# Fitting an antibody Fv to an acidic, partly hydrophobic site on a DNA polymerase

This site asks a binder to cover exposed hydrophobic side chains on a helix while accommodating the acidic residues around them, which are costly to bury without a partner. The target was a Marinobacter DNA polymerase, possibly just one domain of it.

Target sequence: MGDQVDIREAVLVFGEKLAGRFDAVQLILFGSRARGDYHDESDADVAVVLAGQPGDFVDTKLEMAGLAFEVLLDTGVLIQALPVWECEWANPKGYSTPELLENIVRDGIVLWRAG

Starting Fv: VH: EVQLVQSGAEVKKPGESLKISCKGSGYTKRFALFGWVRQMPGKGLEWMGIILVYLGATRYSPSFQGQVTISADKSITTAYLQWSSLKASDTAMYYCARNDSPRTLHEIHWGQGTLVTVSS VL: DIVMTQTPLSSPVTLGQPASISCRSSQSLLDRFGRRRLYWLQQRPGQPPRLLIYEVSNRASGVPDRFSGSGAGTDFTLKISRVEAEDVGVYYCMQSVQLPYTFGGGTKVEIK

Backbone model:
Amino acid sequence: MGDQVDIREAVLVFGEKLAGRFDAVQLILFGSRARGDYHDESDADVAVVLAGQPGDFVDTKLEMAGLAFEVLLDTGVLIQALPVWECEWANPKGYSTPELLENIVRDGIVLWRAG
Amino acid sequence: EVQLVQSGAEVKKPGESLKISCKGSGYTKRFALFGWVRQMPGKGLEWMGIILVYLGATRYSPSFQGQVTISADKSITTAYLQWSSLKASDTAMYYCARNDSPRTLHEIHWGQGTLVTVSS
Amino acid sequence: DIVMTQTPLSSPVTLGQPASISCRSSQSLLDRFGRRRLYWLQQRPGQPPRLLIYEVSNRASGVPDRFSGSGAGTDFTLKISRVEAEDVGVYYCMQSVQLPYTFGGGTKVEIK
């Protein structure tokens, strides 16, 4: 047990760090780890659904990368965070890459949800 | 086989800038971590900070925050430590270390050290 | 910051005799996954540090079995069962449970 990586636990650690900085409402695992076609060194792709109005995507992603670095140090799991605001989540066709959001809806595993 | 090669010894004057390097040979995992450690003459080890080369993300010891910059060049798997304005108190041996097991520190590889001498 | 306190500062030892080095942390080194993130490093004269023991008691690759680590609570010990000439150097404990990572002050082992 002690040497095994637990992706769910790592994502929950990430959620704890996010709560101090962001109003996250969902954490959704997607990509290869959600589909089951990953290897041991695969990133954990995590969509972070944020409440409120869209912020600066690049600044938000960079800040989340810093928190993901702390998660890597704590858990050994590298998280690639994708910030998505609720209005974008609710309207995937209006998103800059609609297919990405549609794939997350189809294949994603909700690991944490507010409320 | 992992080998870390640091840049050569430096003799500088107060106020000058300096950037020293630590280059890993062989394959580097994209989530490998480079750390920098200071050892002042006759003193113990001090952790300065750490960088995840893949993301360029850094964390510093509070004692070194704002005093140095840690950076990396992803294309050649090299980490850097730099000062914008050296002080005599920066005279020390500087070691880099690379850890390929970030959670547990099972495997740490050390560079040979870079002696920095700052004198007026 | 977690303070790491080593004793003794210097440990002169007769060749072939045991040496024991203590490290005390100012708080628990247990992470959320049940691992105690305490490490021992060796620095021989004129050389960079090298890892001896990881997670309290596990020997790193290539480390002789005369080196052993143990610990309970916040008290940790490195033992050398039979000191050899090549064991001369300074030994440091280190924690990696939280940033900033911190070292003990070092213990010099020397042959008397």

All structures and binding outcomes here were predicted by computer, and none was measured. Numbering runs sequentially along each chain rather than following an antibody scheme. Each mutant was built on and compared with the working design, meaning the best one up to that point.

## CDR-L1 and the heavy-chain loops

The first mutant paired heavy-chain L52W with light-chain F33R. The leucine had rested against target Phe69 and Leu72, and the phenylalanine against target Glu9 and Thr75. The variant was predicted to lose a great deal of affinity. Neither new residue could be placed reliably. Crowding by tryptophan and loss of aromatic packing were both plausible causes, but the pair could not distinguish them.

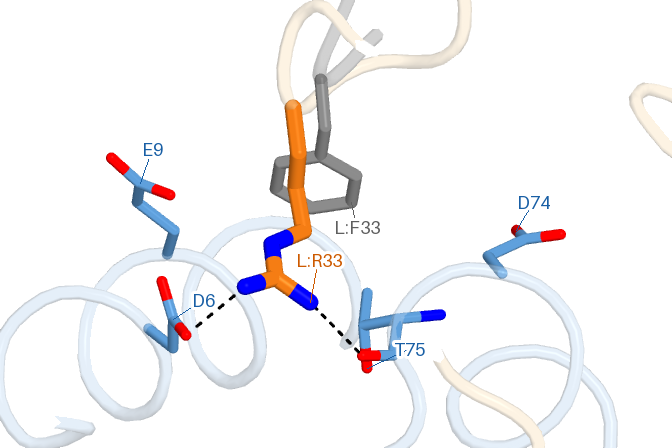
Light-chain F33R near target Glu9, Asp74 and Thr75, with the old side chain gray, the new one orange and target residues blue. The close-ups each come from a single predicted structure, whose polar contacts are dashed; only those that persist from model to model count as bonds in the text.

Light-chain R32I replaced an arginine that touched target Val13 and formed a salt bridge with Glu16. It came out as a comparable predicted hit and was not kept. Isoleucine retained the Val13 contact without the bridge, suggesting that the charge pair was dispensable.

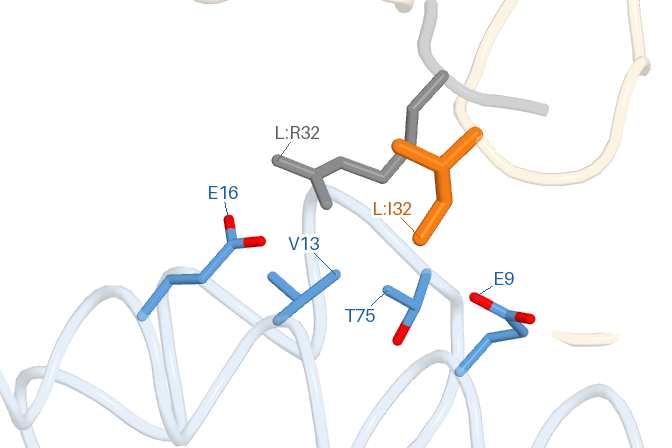
Light-chain R32I with target Val13 and Glu16.

Heavy-chain A57K and H106Y changed an alanine lying against target Phe69 and a histidine with no persistent target contact. The modelled effect on binding was neutral, and neither was adopted. Lysine reached target Ala65 and Gly66 as well as Phe69, while tyrosine found no steady partner. The added contact brought no net benefit.

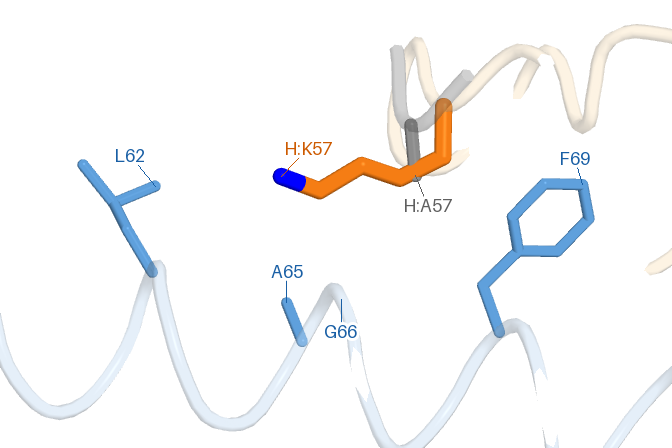
Heavy-chain A57K with target Ala65, Gly66 and Phe69.

Light-chain R32G removed the side chain that met target Val13 and Glu16. The computed verdict was reduced binding, with no dependable placement for the glycine. Since isoleucine had been tolerated, lost packing or a more flexible loop seemed likelier causes than lost charge.

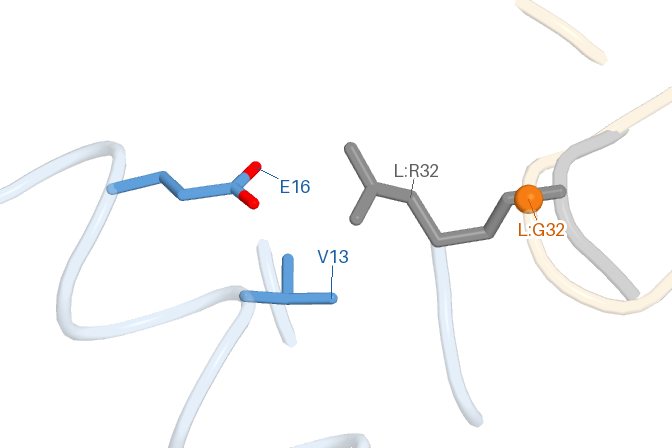
Light-chain R32G with target Val13 and Glu16.

Heavy-chain F31K replaced a phenylalanine that leaned on target Glu41. This mutant ranked above the working design in predicted binding and took its place. Lysine lay against target Leu72 and hydrogen-bonded to the backbone of Gly76. It probably suited this boundary because its aliphatic stem could pack while its amine reached a carbonyl.

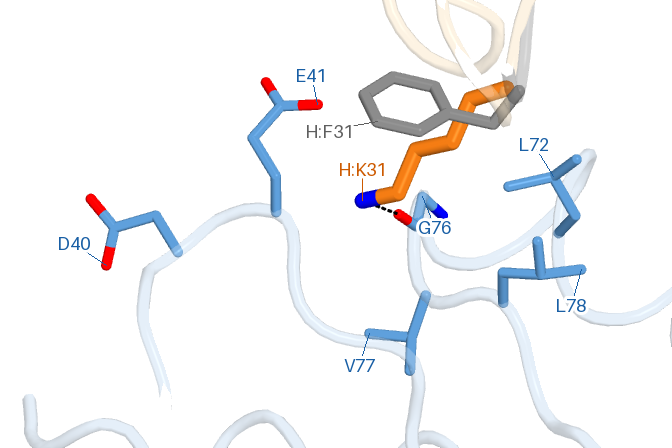
Heavy-chain F31K with target Glu41, Leu72 and Gly76.

## The heavy chain around target Phe69 and the N-terminus

Heavy-chain T58F enlarged a threonine that only grazed target Phe69. The prediction was no change in binding, so threonine stayed. Phenylalanine made equally marginal contact, suggesting that this position was poorly placed to use extra bulk.

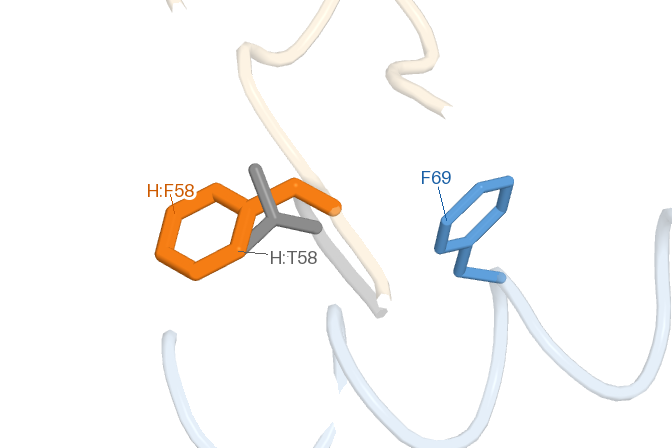
Heavy-chain T58F with target Phe69.

Heavy-chain H106R changed the histidine that lacked a steady target partner. The variant was predicted to gain affinity and became the working design. Arginine made no persistent contact in this model either, but heavy-chain Thr104 gained a hydrogen bond to target Asp3. A shift in the loop or general attraction to the acidic surface may have helped, and the latter would fit the lack of gain in the earlier mutant carrying tyrosine here.

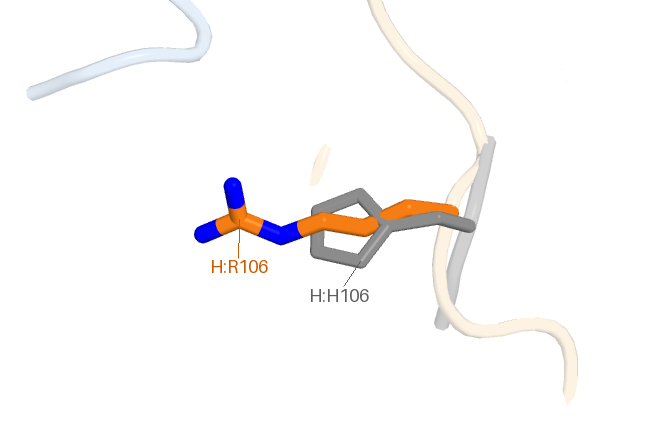
Heavy-chain H106R, with no target residue near enough to draw.

Heavy-chain R59D reversed the charge of an arginine that lay against target Phe69 and Glu70, formed a salt bridge with Glu70 and hydrogen-bonded to the Gly66 backbone. It was modelled as a weaker hit. Aspartate merely brushed Phe69, and was probably both too short to pack and unsuited to the acidic surroundings.

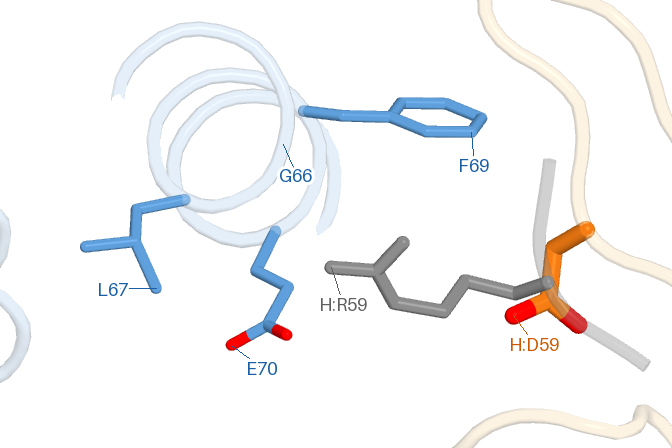
Heavy-chain R59D with target Gly66, Phe69 and Glu70.

Heavy-chain R30K and T58P altered an arginine paired with target Asp43 and the threonine at the edge of target Phe69. Their predicted effect was neutral, and both were left behind. Lysine preserved the salt bridge. Proline had no lasting contact and heavy-chain Ala57 came away from target Phe69, without evident net cost.

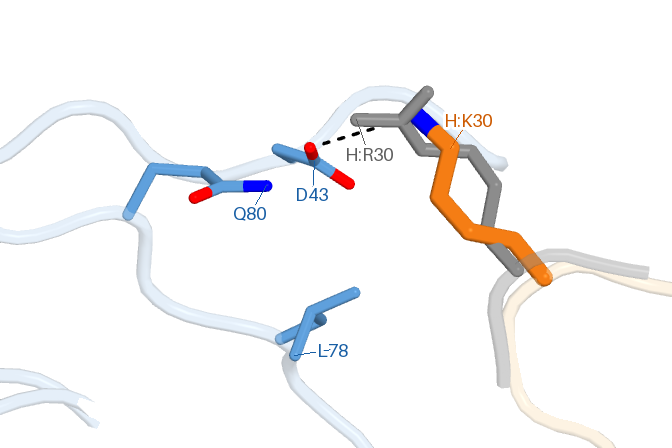
Heavy-chain R30K with target Asp43, Leu78 and Gln80.

Heavy-chain L52S and A57V changed the leucine touching target Phe69 and Leu72 and the alanine touching Phe69. The computed verdict was improved binding, and both were carried forward. Serine still met Phe69, valine covered target Ala65 and Phe69, and heavy-chain Leu55 newly settled against target Ala68, Phe69 and Leu78. Heavy-chain Arg59 gave up its hydrogen bond and salt bridge. Redistributing bulk may have seated the loop better on the hydrophobic patch, although neither mutation could be credited alone.

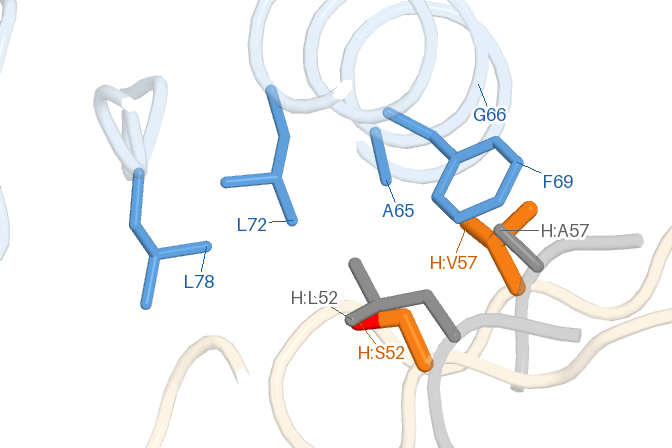
Heavy-chain A57V and L52S with target Ala65, Phe69, Leu72 and Leu78.

## The interface rim and CDR-H3

Light-chain N58Y replaced an asparagine with no regular target contact. The mutant ranked alongside the working design in predicted binding and was set aside. Tyrosine likewise found nothing to hold, probably because it sat too far out.

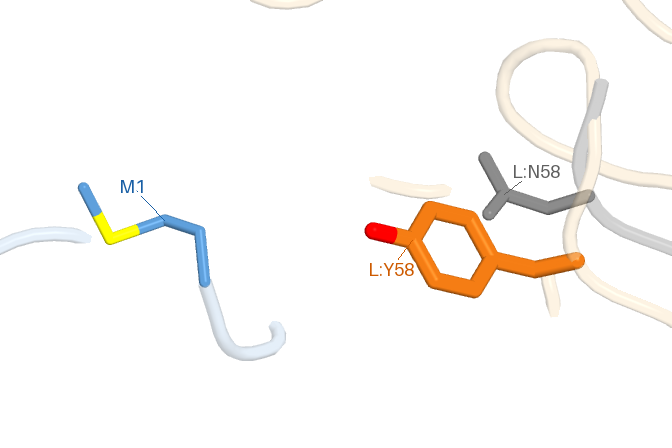
Light-chain N58Y with target Met1.

Heavy-chain Y54H exchanged a ring that rested on target Leu78. No change in binding was predicted, and tyrosine stayed. Histidine kept that packing and added hydrogen bonds to target Asp43 and Gln80, which may only have repaid the cost of displacing water.

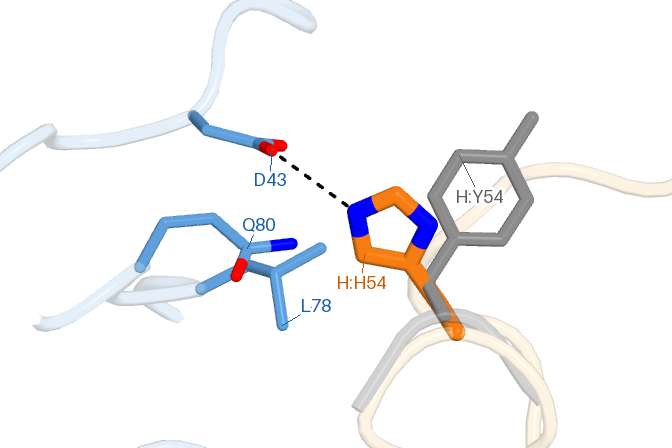
Heavy-chain Y54H with target Asp43, Leu78 and Gln80.

Light-chain R35S and Y101I replaced an arginine lying against target Met1 and a tyrosine skimming target Leu73. The variant was expected to keep the working design's affinity and was not adopted. Serine scarcely reached Met1 and isoleucine had no steady partner, so the original contacts appeared to contribute little.

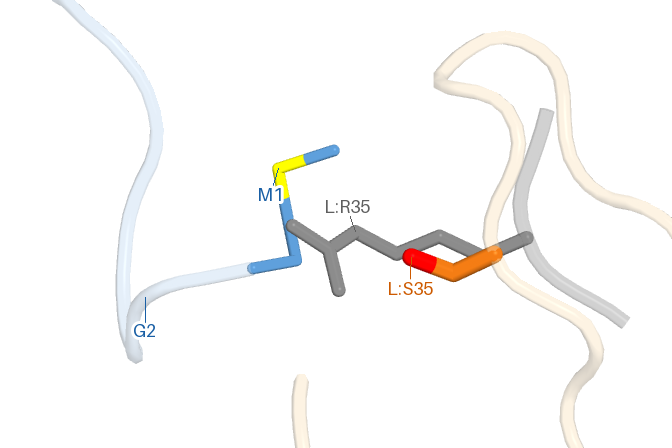
Light-chain R35S with target Met1 and Gly2.

Heavy-chain P102F came with light-chain Y101F. The proline had sat against target Leu72, while the tyrosine had just reached Leu73. This was a far weaker predicted hit. Heavy-chain Phe102 lost the Leu72 packing and only grazed target Gly76, whereas light-chain Phe101 behaved much like tyrosine. Heavy-chain Lys31 and Arg103 also lost contacts near the target's N-terminus. Distortion of CDR-H3 was the likelier explanation, though the proline mutation was never tested alone.

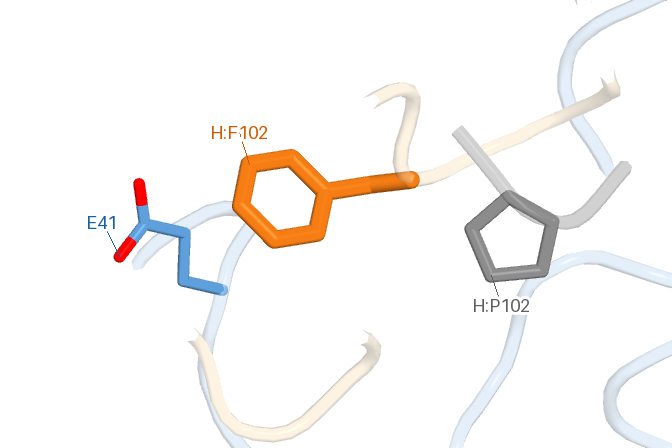
Heavy-chain P102F near target Glu41, with the old binder laid onto the new pose.

Heavy-chain R30K, now on its own, replaced the arginine bridging to target Asp43. Its modelled effect was neutral, and arginine was retained. This time lysine only brushed target Asp43 and Leu78, suggesting that the salt bridge was not essential.

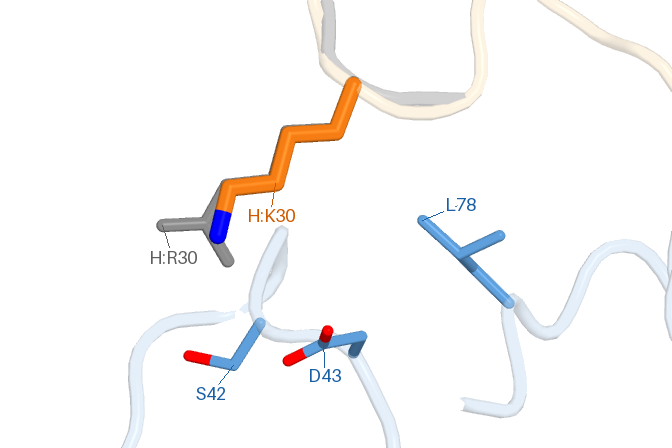
Heavy-chain R30K with target Ser42, Asp43 and Leu78.

Heavy-chain R103Y was combined with light-chain E55I. The arginine had hydrogen-bonded to the backbones of target Gly2 and Asp74 and lain across Asp3, Val5, Asp74 and Thr75, while the glutamate had no stable contact. The predicted verdict was unchanged binding, and neither was kept. Tyrosine preserved the packing without the hydrogen bonds, and isoleucine reached target Met1. Either surface coverage mattered most here, or the mutations offset each other.

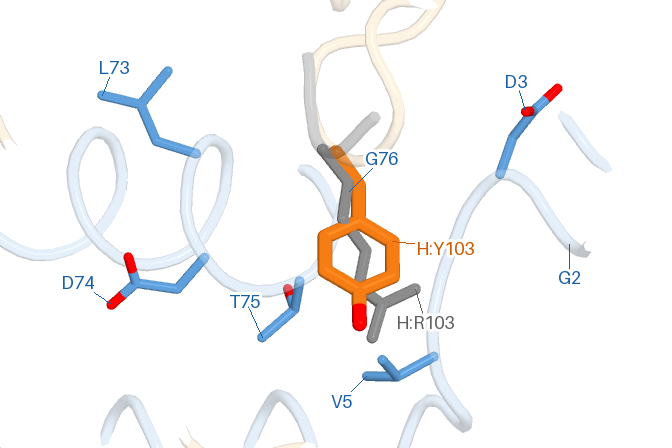
Heavy-chain R103Y with target Gly2, Asp3, Val5, Asp74 and Thr75.

Light-chain N58S shortened the asparagine that stood clear of the target. In predicted binding it ranked level with the working design, which stayed in place. Serine, like tyrosine before it, made no consistent contact.

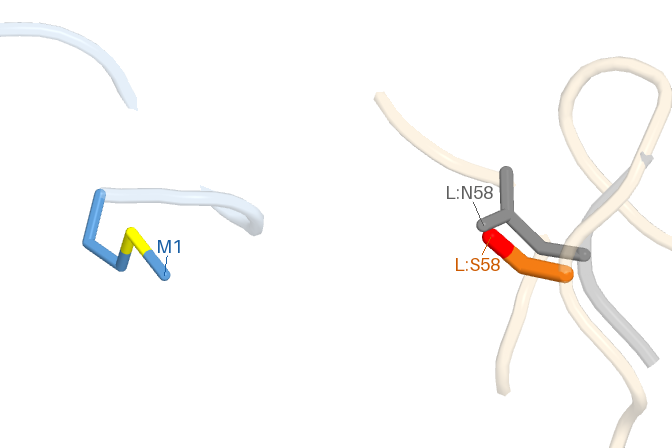
Light-chain N58S with target Met1.

## The whole interface

The best design carried heavy-chain F31K, L52S, A57V and H106R. It ranked far above the start in predicted binding, and its interface was modelled with confidence.

Its sequence: VH: EVQLVQSGAEVKKPGESLKISCKGSGYTKRKALFGWVRQMPGKGLEWMGIISVYLGVTRYSPSFQGQVTISADKSITTAYLQWSSLKASDTAMYYCARNDSPRTLREIHWGQGTLVTVSS VL: DIVMTQTPLSSPVTLGQPASISCRSSQSLLDRFGRRRLYWLQQRPGQPPRLLIYEVSNRASGVPDRFSGSGAGTDFTLKISRVEAEDVGVYYCMQSVQLPYTFGGGTKVEIK

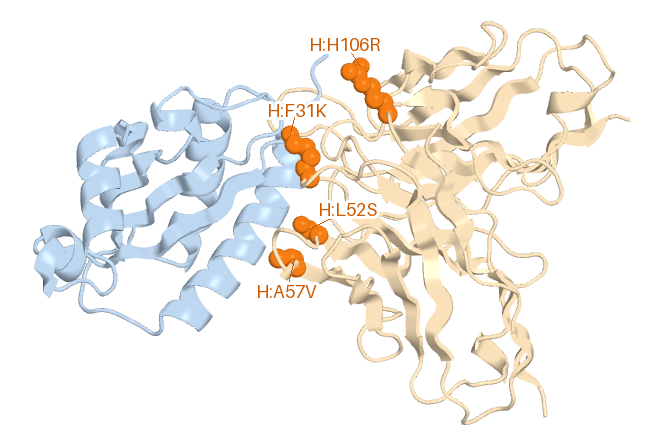
The whole complex, with the target pale blue, the binder pale orange and side chains that differ from the start as orange spheres.

The predictions favored close, mostly aliphatic packing around target Phe69, Leu72 and Leu78. Heavy-chain Leu33, Ile50, Leu55, Val57 and Pro102 supplied much of it, together with a small serine at position 52, a ring at 54 and the long arginine at 59. Along the polar border they favored heavy-chain Lys31, which reached target Gln4 and the Gly76 backbone, and heavy-chain Arg106, which formed a salt bridge with target Asp3 in the best design's model. Light-chain position 32 appeared to need a side chain large enough to pack, and heavy-chain position 103 covered the same surface with arginine or tyrosine.

The predictions argued against aspartate at heavy-chain 59 and glycine at light-chain 32. They also disfavored bulky aromatics at heavy-chain 52 and 102 and arginine in place of light-chain Phe33, although that evidence came only from paired mutations. Extra hydrogen bonds or bulk at the rim generally left predicted binding where it was.